Side chains at the interface of a minibinder and a bacterial four-helix bundle protein

The target is a four-helix bundle protein from bacteria: MKKFDLHERLIDFAVQIIKITDNLKATKAGNHLSGQIVRSGTSPSLNYSEAQSAESRNDFIHKMSVVLKELRETHSCLKIILRAELYSKEELDLTVAIKENDELISIFVKSLETSRSKNK

The starting binder has 88 residues: MKSIRELLEELKKSDKDEELYKEVKEKAEELAELAEEGKIPKYIGGVSQKSFYDLIKLLYFLLKLGSPEEREAAIEDLIKMVEESEKQ

Modelled complex:
């Protein structure tokens, strides 16, 4: 009954990022970005898990804002990896991840925009 | 059978109606399943049907913690996404 579960989707995204990092070229840039993107790519699932147990609106919004920040960082890292040709496997792996990253960003942007529009 | 748009319009008018929210959620899930099967367009309002379903569930947490005005605004945004897709 959990065919479409956002937390599971964020975990799947984290795994997708880890698999990409396992196949980055062993260059100075590849090694640096590997460490950076593993952190930024796994953080969304962890922060979303904490957001699900939030007891206040402000705590929920804060956790969601962290998720969005990390998704945007990961998105930039993936684009850099793609354009600098740092990935040793199929380019489709990167474009699929970038597209999923875009979808996830859209979900959190729309949610946060709705939460904040009336409070200004 | 009511459309996702009709269900959302009803939800907008019935502030915090848990039964109607469940109907909206179930309809969005059905649409996501059909889109995965290739039976309907994959995208609605600039996101995939799967992402639309995830957004509805995420906004539900906000609706439980938010004001009536925030709930109405969230539902209106969802309706606009559906309306954009219907114009094509």
């Amino acid at each position: 009954m959990k065919k479409f579960d956002l937390h599971e989707r964020l975990i799947d995204f984290a795994v997708q990022i880890i698999k990409i990092t396992d196949n980055l070229k062993a260059t100075k840039a590849g090694n640096h970005l590997s460490g950076q993107i593993v952190r930024s790519g796994t953080s969304p699932s962890l922060n979303y898990s904490e957001a699900q147990s939030a007891e206040s609106r402000n705590d929920f919004i804060h956790k969601m804002s962290v998720v969005l920040k990390e998704l945007r960082e990961t998105h930039s890292c993936l684009k850099i990896i793609l354009r600098a040709e740092l990935y040793s496997k199929e380019e489709l792996d990167l474009t699929v991840a970038i597209k999923e990253n875009d979808e996830l960003i859209s979900i959190f942007v729309k949610s946060l925009e709705t939460s904040r529009s009336k409070n200004k | 059978m009511k459309s996702i748009r009709e269900l959302l319009e009803e939800l907008k008018k019935s502030d915090k109606d848990e039964e109607l929210y469940k109907e909206v959620k179930e309809k969005a899930e059905e649409l996501a399943e059909l889109a995965e099967e290739g039976k309907i367009p994959k995208y609605i309002g600039g996101v995939s049907q799967k992402s639309f379903y995830d957004l509805i569930k995420l906004l539900y947490f906000l609706l439980k913690l938010g004001s009536p005005e925030e709930r109405e605004a969230a539902i209106e945004d969802l309706i606009k996404m559906v309306e954009e897709s219907e114009k094509q």

The site combines the target's N-terminal stretch, including K3, F4, L6 and R9, a patch around Y48, R57, F60 and M64, and a helical face running from E103 to K118. The binder lays helix 3 across it, with helices 2 and 4 also making contact. All structures and binding outcomes here are predicted by a model, and none is an experimental measurement. Each variant is compared with the parent sequence, meaning the best design up to that point.

S51R ranks far worse than the starting binder. In helix 3, S51 hydrogen-bonds to target R9 and E103 and rests against I107. With arginine there, the model cannot place the binder reliably. A long, positive side chain probably crowds this spot and repels target R9, and the serine stays.

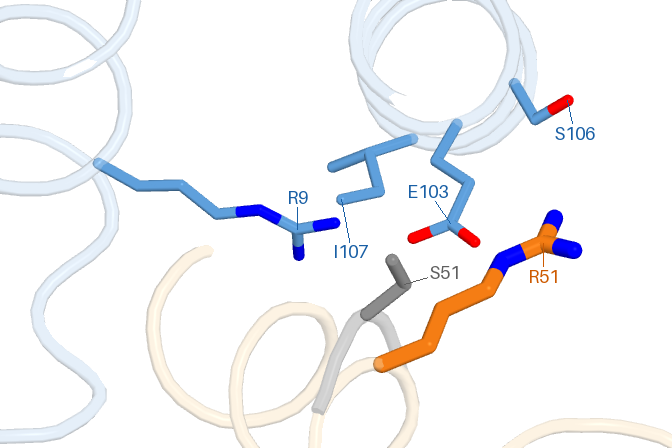
S51R is shown with the old side chain in gray, the new one in orange, and target R9, E103, S106 and I107 in blue. The close-ups each come from a single predicted structure, whose polar contacts are dashed; only those that persist from model to model count as bonds in the text.

L55H makes binding far less likely, by the model. The leucine, a turn further along helix 3, lies against target K110 and S111, whereas the variant has no dependable bound arrangement. Histidine's polar, rigid ring may be a poor substitute for aliphatic packing.

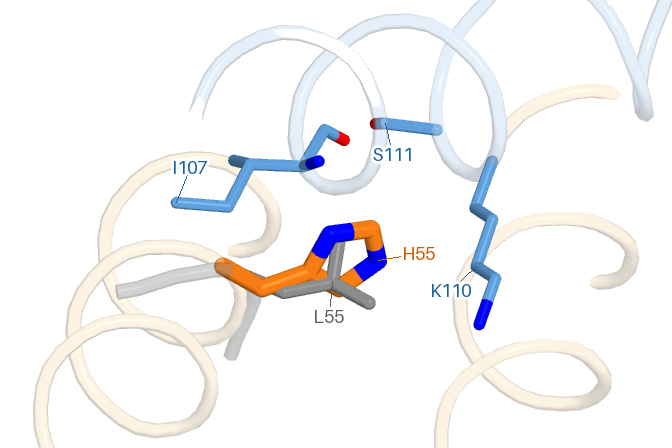
L55H is shown beside target I107, K110 and S111.

K50R ranks better and becomes the parent sequence. Both lysine and arginine at this helix 3 position touch target F4 and R9, and both put a positive charge near R9. Elsewhere, binder E33 loses contact with target K3. These contacts do not explain the gain.

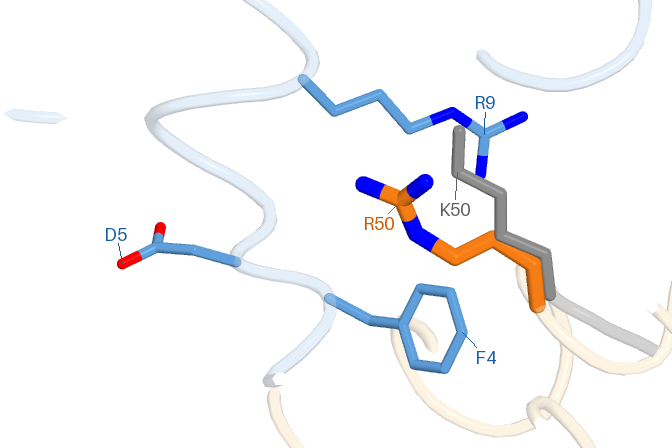
K50R is shown with target F4, D5 and R9.

Y43N + L55D ranks far worse. In the starting design, binder Y43 reaches from a loop to hydrogen-bond with target K99, while L55 covers target K110 and S111. The variant yields no trustworthy complex. Burying a carboxylate in place of leucine is a plausible cost, but the effects of the two edits cannot be separated.

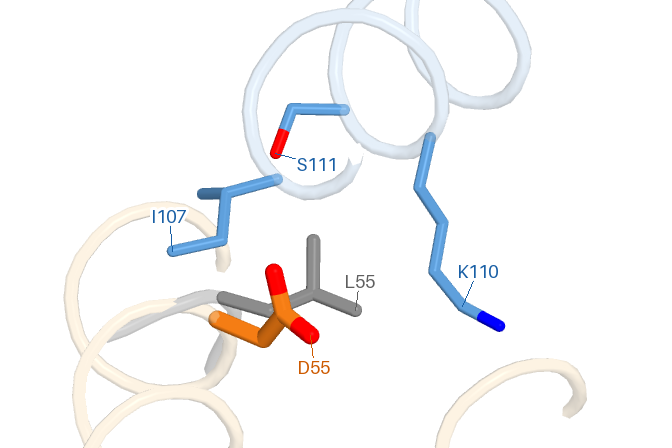
L55D is shown against target I107, K110 and S111.

With D54S, the design is less likely to bind, by the model. The helix 3 aspartate forms a salt bridge with target R9 and touches L6. Serine touches target L6 and I107 but no longer engages R9, and binder K57 loses its hydrogen bond to the backbone of target F4. Serine may be too short to sustain this polar network.

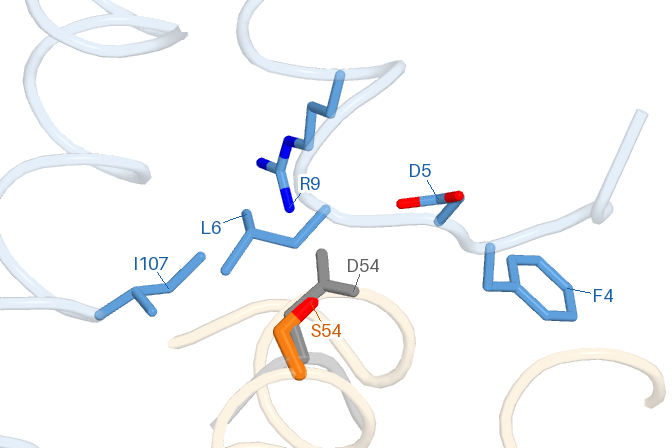
D54S is shown among target F4, D5, L6, R9 and I107.

F61Y leaves the ranking about the same. The helix 3 phenylalanine sits against target F60. Tyrosine keeps that contact and reaches target Q52, while binder L65 also gains contact with F60. Either ring seems to serve, so added contacts need not mean a better design. The parent sequence keeps F61.

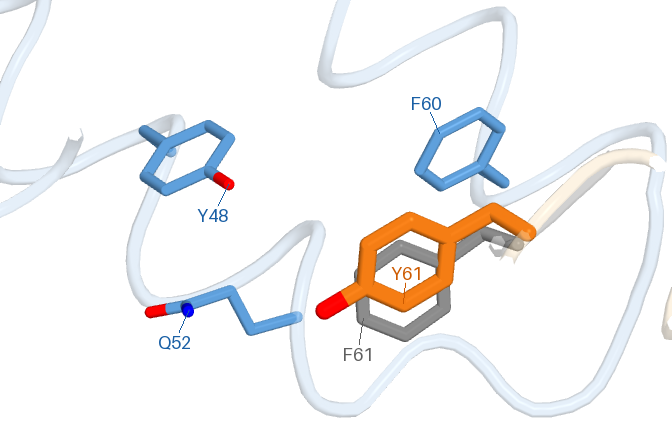
F61Y is shown near target Y48, Q52 and F60.

A74S ranks level with the parent sequence and is not kept. Alanine in helix 4 packs against target T114, which serine only grazes. Loosening this small contact appears to cost little.

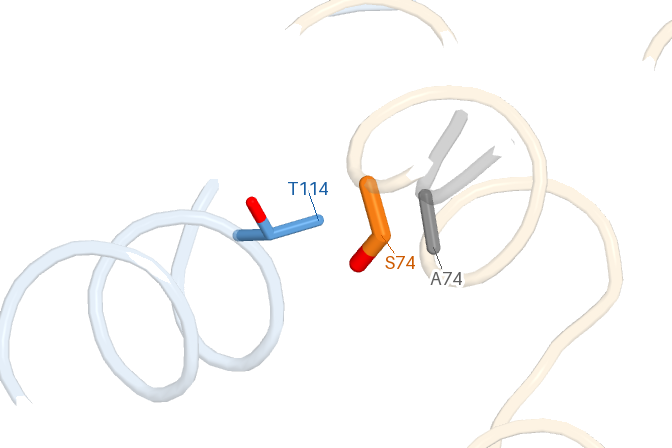
A74S is shown next to target T114.

D54N + L62E is far more likely to bind, by the model, and both helix 3 edits are carried forward. N54 replaces the salt bridge to target R9 with a hydrogen bond, bonds to the backbone of F4, and touches I107 as well as L6. Unlike a carboxylate, its amide can both donate and accept hydrogen bonds. At binder position 62, leucine simply lay against target S115, whereas glutamate hydrogen-bonds to it and forms a salt bridge with target R57. Meanwhile, binder K57 gives up its bond to the target F4 backbone. Both edits look chemically useful, but neither is tested alone, so the credit belongs to the pair.

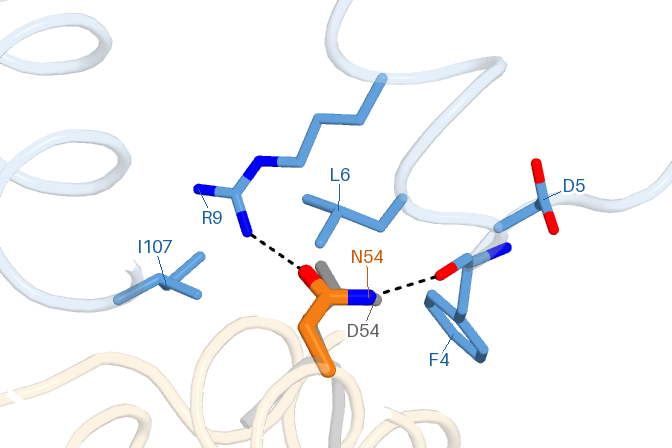
D54N is shown with target F4, D5, L6, R9 and I107.

S48N makes little difference to the ranking. This binder loop serine hydrogen-bonds to target E103 through both backbone and side chain. Asparagine retains the backbone bond, while its side chain merely rests on E103. The side-chain bond seems dispensable, although S48 remains in the parent sequence.

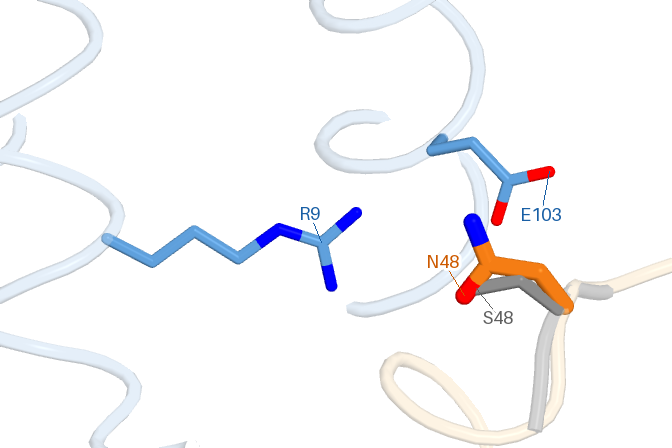
S48N is shown beside target R9 and E103.

D77S is about as likely to bind as the parent sequence, by the model. Aspartate and serine at this helix 4 position each hydrogen-bond to target T114, which suggests that the negative charge is unnecessary. The edit is not adopted.

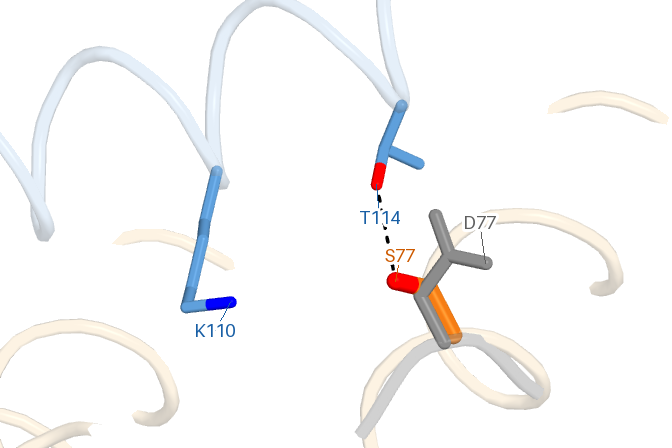
D77S is shown near target K110 and T114.

R50W + L58I ranks far worse. In the parent sequence, R50 lies against target F4 and R9, and L58, in the middle of helix 3, nestles among target L6, Y48 and M64. The model finds no convincing placement for the variant. Tryptophan's bulk or isoleucine's branching near the backbone could disturb the fit, and this result cannot distinguish them.

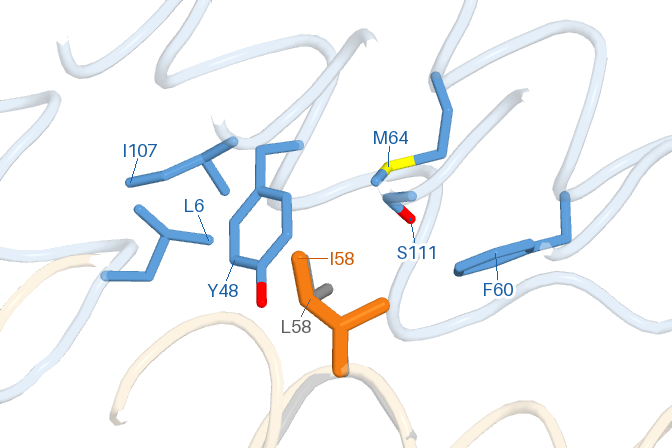
L58I is shown among target L6, Y48, F60, M64, I107 and S111.

For E36Q, the ranking is essentially unchanged. The helix 2 glutamate makes a salt bridge with target K3 and leans on F4. Glutamine, similar in length but neutral, preserves only the F4 contact, so the salt bridge appears to add little. The parent sequence retains E36.

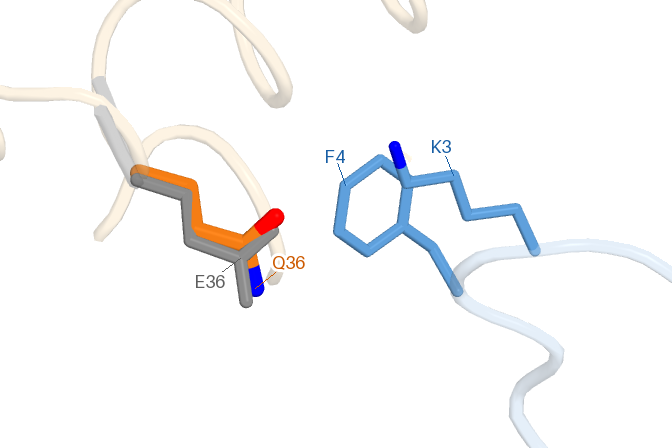
E36Q is shown with target K3 and F4.

L58G is far less likely to bind, by the model. Glycine removes the side chain that meets target L6, Y48 and M64, and the binder's position becomes uncertain. It probably leaves a hydrophobic hollow unfilled, and its flexibility may also destabilize helix 3.

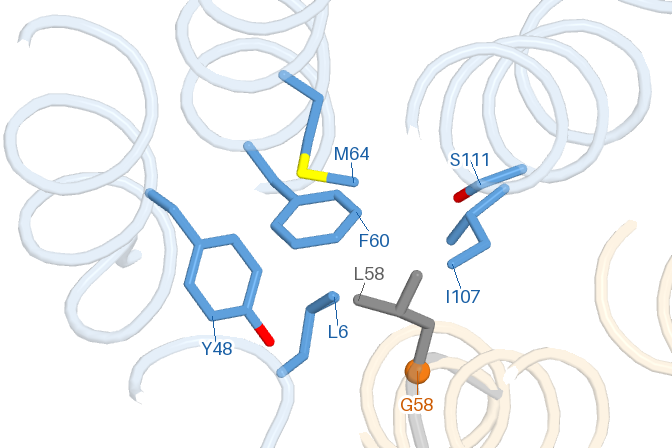
L58G is laid onto the pose of the parent sequence, with target L6, Y48, F60, M64, I107 and S111.

A74E ranks worse. Glutamate touches target T114 just as alanine does, and binder E62 gains packing against target R57, so the contacts offer no clear cause. Since serine was tolerated, this helix 4 position may prefer a small, uncharged residue.

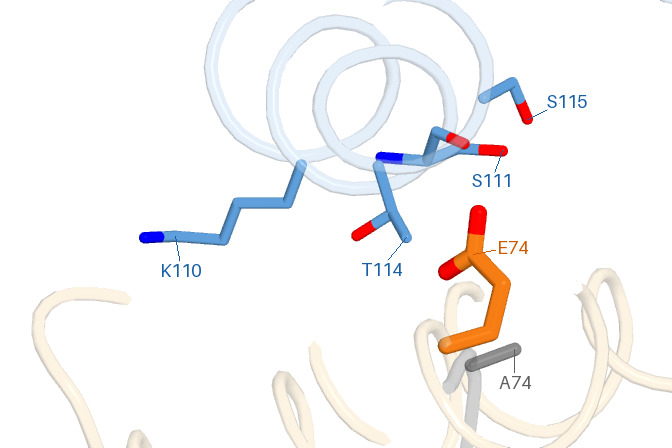
A74E is shown near target K110, S111, T114 and S115.

E36S ranks far worse than the parent sequence. Serine loses both the salt bridge to target K3, which it now only brushes, and the packing against F4. Glutamine also lost the salt bridge without penalty, so the likely requirement is a side chain long enough to reach target F4.

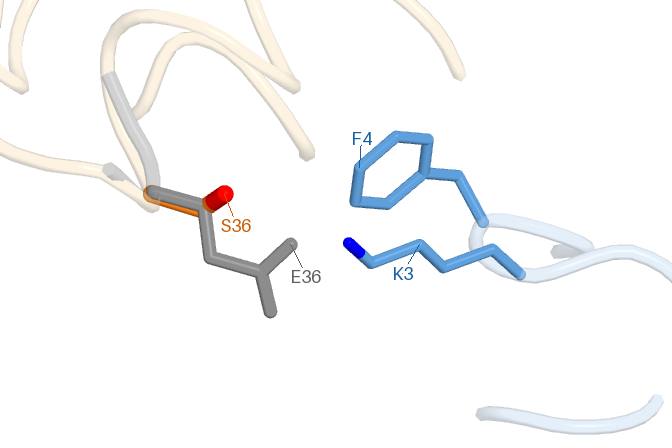
E36S is shown beside target K3 and F4.

K57Q makes the design far more likely to bind, by the model, and joins the parent sequence. Since D54N + L62E, this helix 3 lysine has had no stable partner on the target. Glutamine hydrogen-bonds to target D5 and to the backbone of L6. Elsewhere, binder L65 gains contact with target F60, and binder S48 loses its backbone bond to target E103. The shorter amide seems well suited to the polar groups of the target's N-terminal stretch.

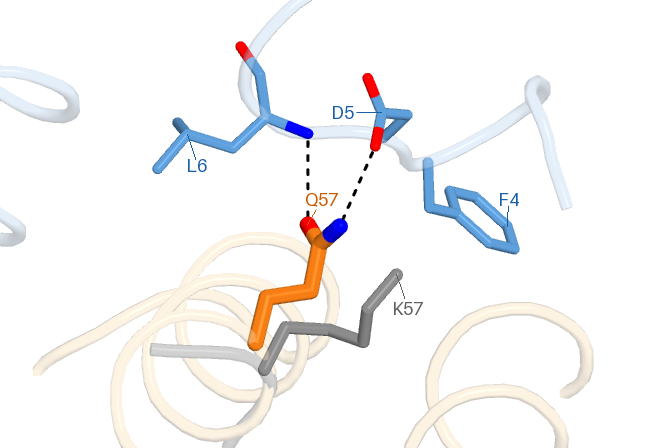
K57Q is shown with target F4, D5 and L6.

With L55A, the design ranks worse. Leucine now spans target I107, K110 and S111, while alanine scarcely reaches I107. Binder L58 picks up target F108, apparently without making up the loss. Together with the histidine result, this suggests that position 55 needs both nonpolar character and sufficient size.

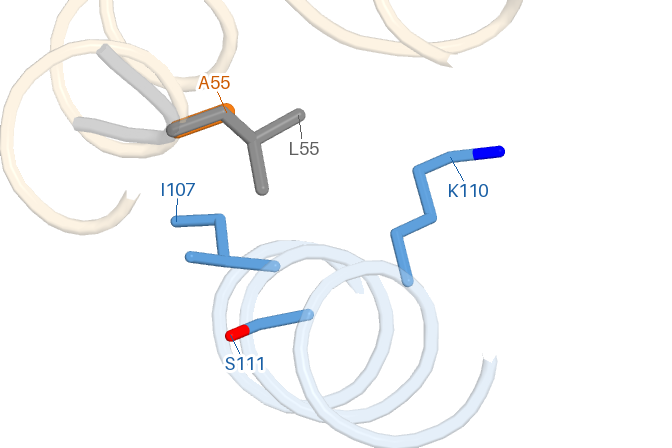
L55A is shown against target I107, K110 and S111.

Y53V ranks about the same and is not carried forward. Tyrosine and valine at this helix 3 position both touch target F4, so the contact does not seem to require an aromatic ring.

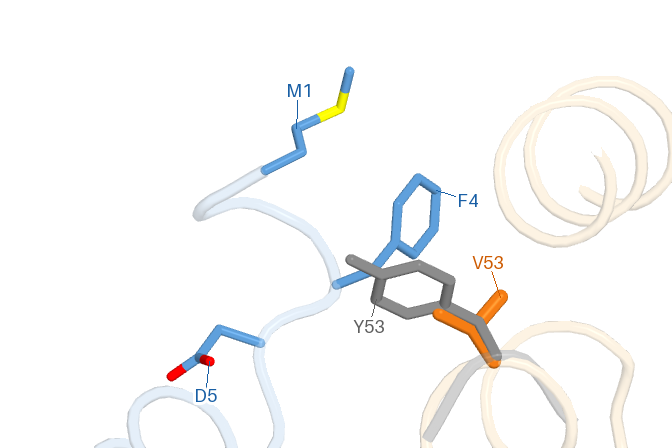
Y53V is shown near target M1, F4 and D5.

The best design overall carries K50R + D54N + K57Q + L62E and ranks far better than the start: MKSIRELLEELKKSDKDEELYKEVKEKAEELAELAEEGKIPKYIGGVSQRSFYNLIQLLYFELKLGSPEEREAAIEDLIKMVEESEKQ

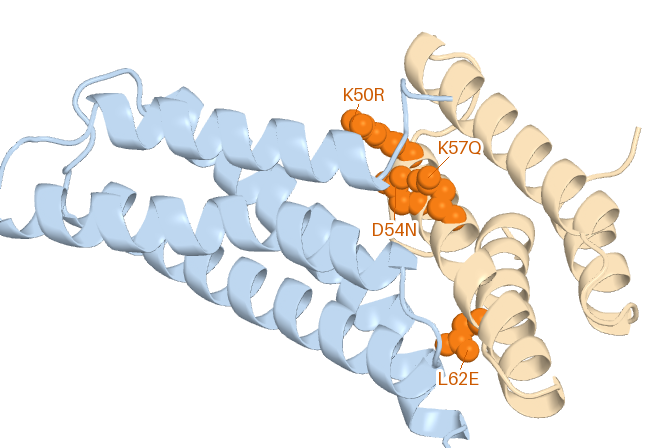
The final complex is shown with the target in pale blue, the binder in pale orange, and side chains that differ from the start as orange spheres.

For this target, the predictions favor an interface carried by binder helix 3, with a hydrophobic center and well-matched polar residues around it. Leucine at 55 covers target I107, K110 and S111, and leucine at 58 fits among target L6, Y48 and M64. A small serine at 51 links target R9 and E103, arginine is preferred to lysine at 50, and glutamine at 57 bonds to target D5 and the L6 backbone. Asparagine at 54 and glutamate at 62 are favored as a pair, the former engaging target F4 and R9 and the latter target R57 and S115. In helix 2, position 36 appears to need the reach of glutamate or glutamine to meet target F4.

Binder positions 48, 53, 61 and 77 tolerate the replacements tried, each of which preserves a contact. The predictions argue against arginine at 51, polar or small residues at 55, glycine at 58, shortening 36 or 54 to serine, and glutamate at 74.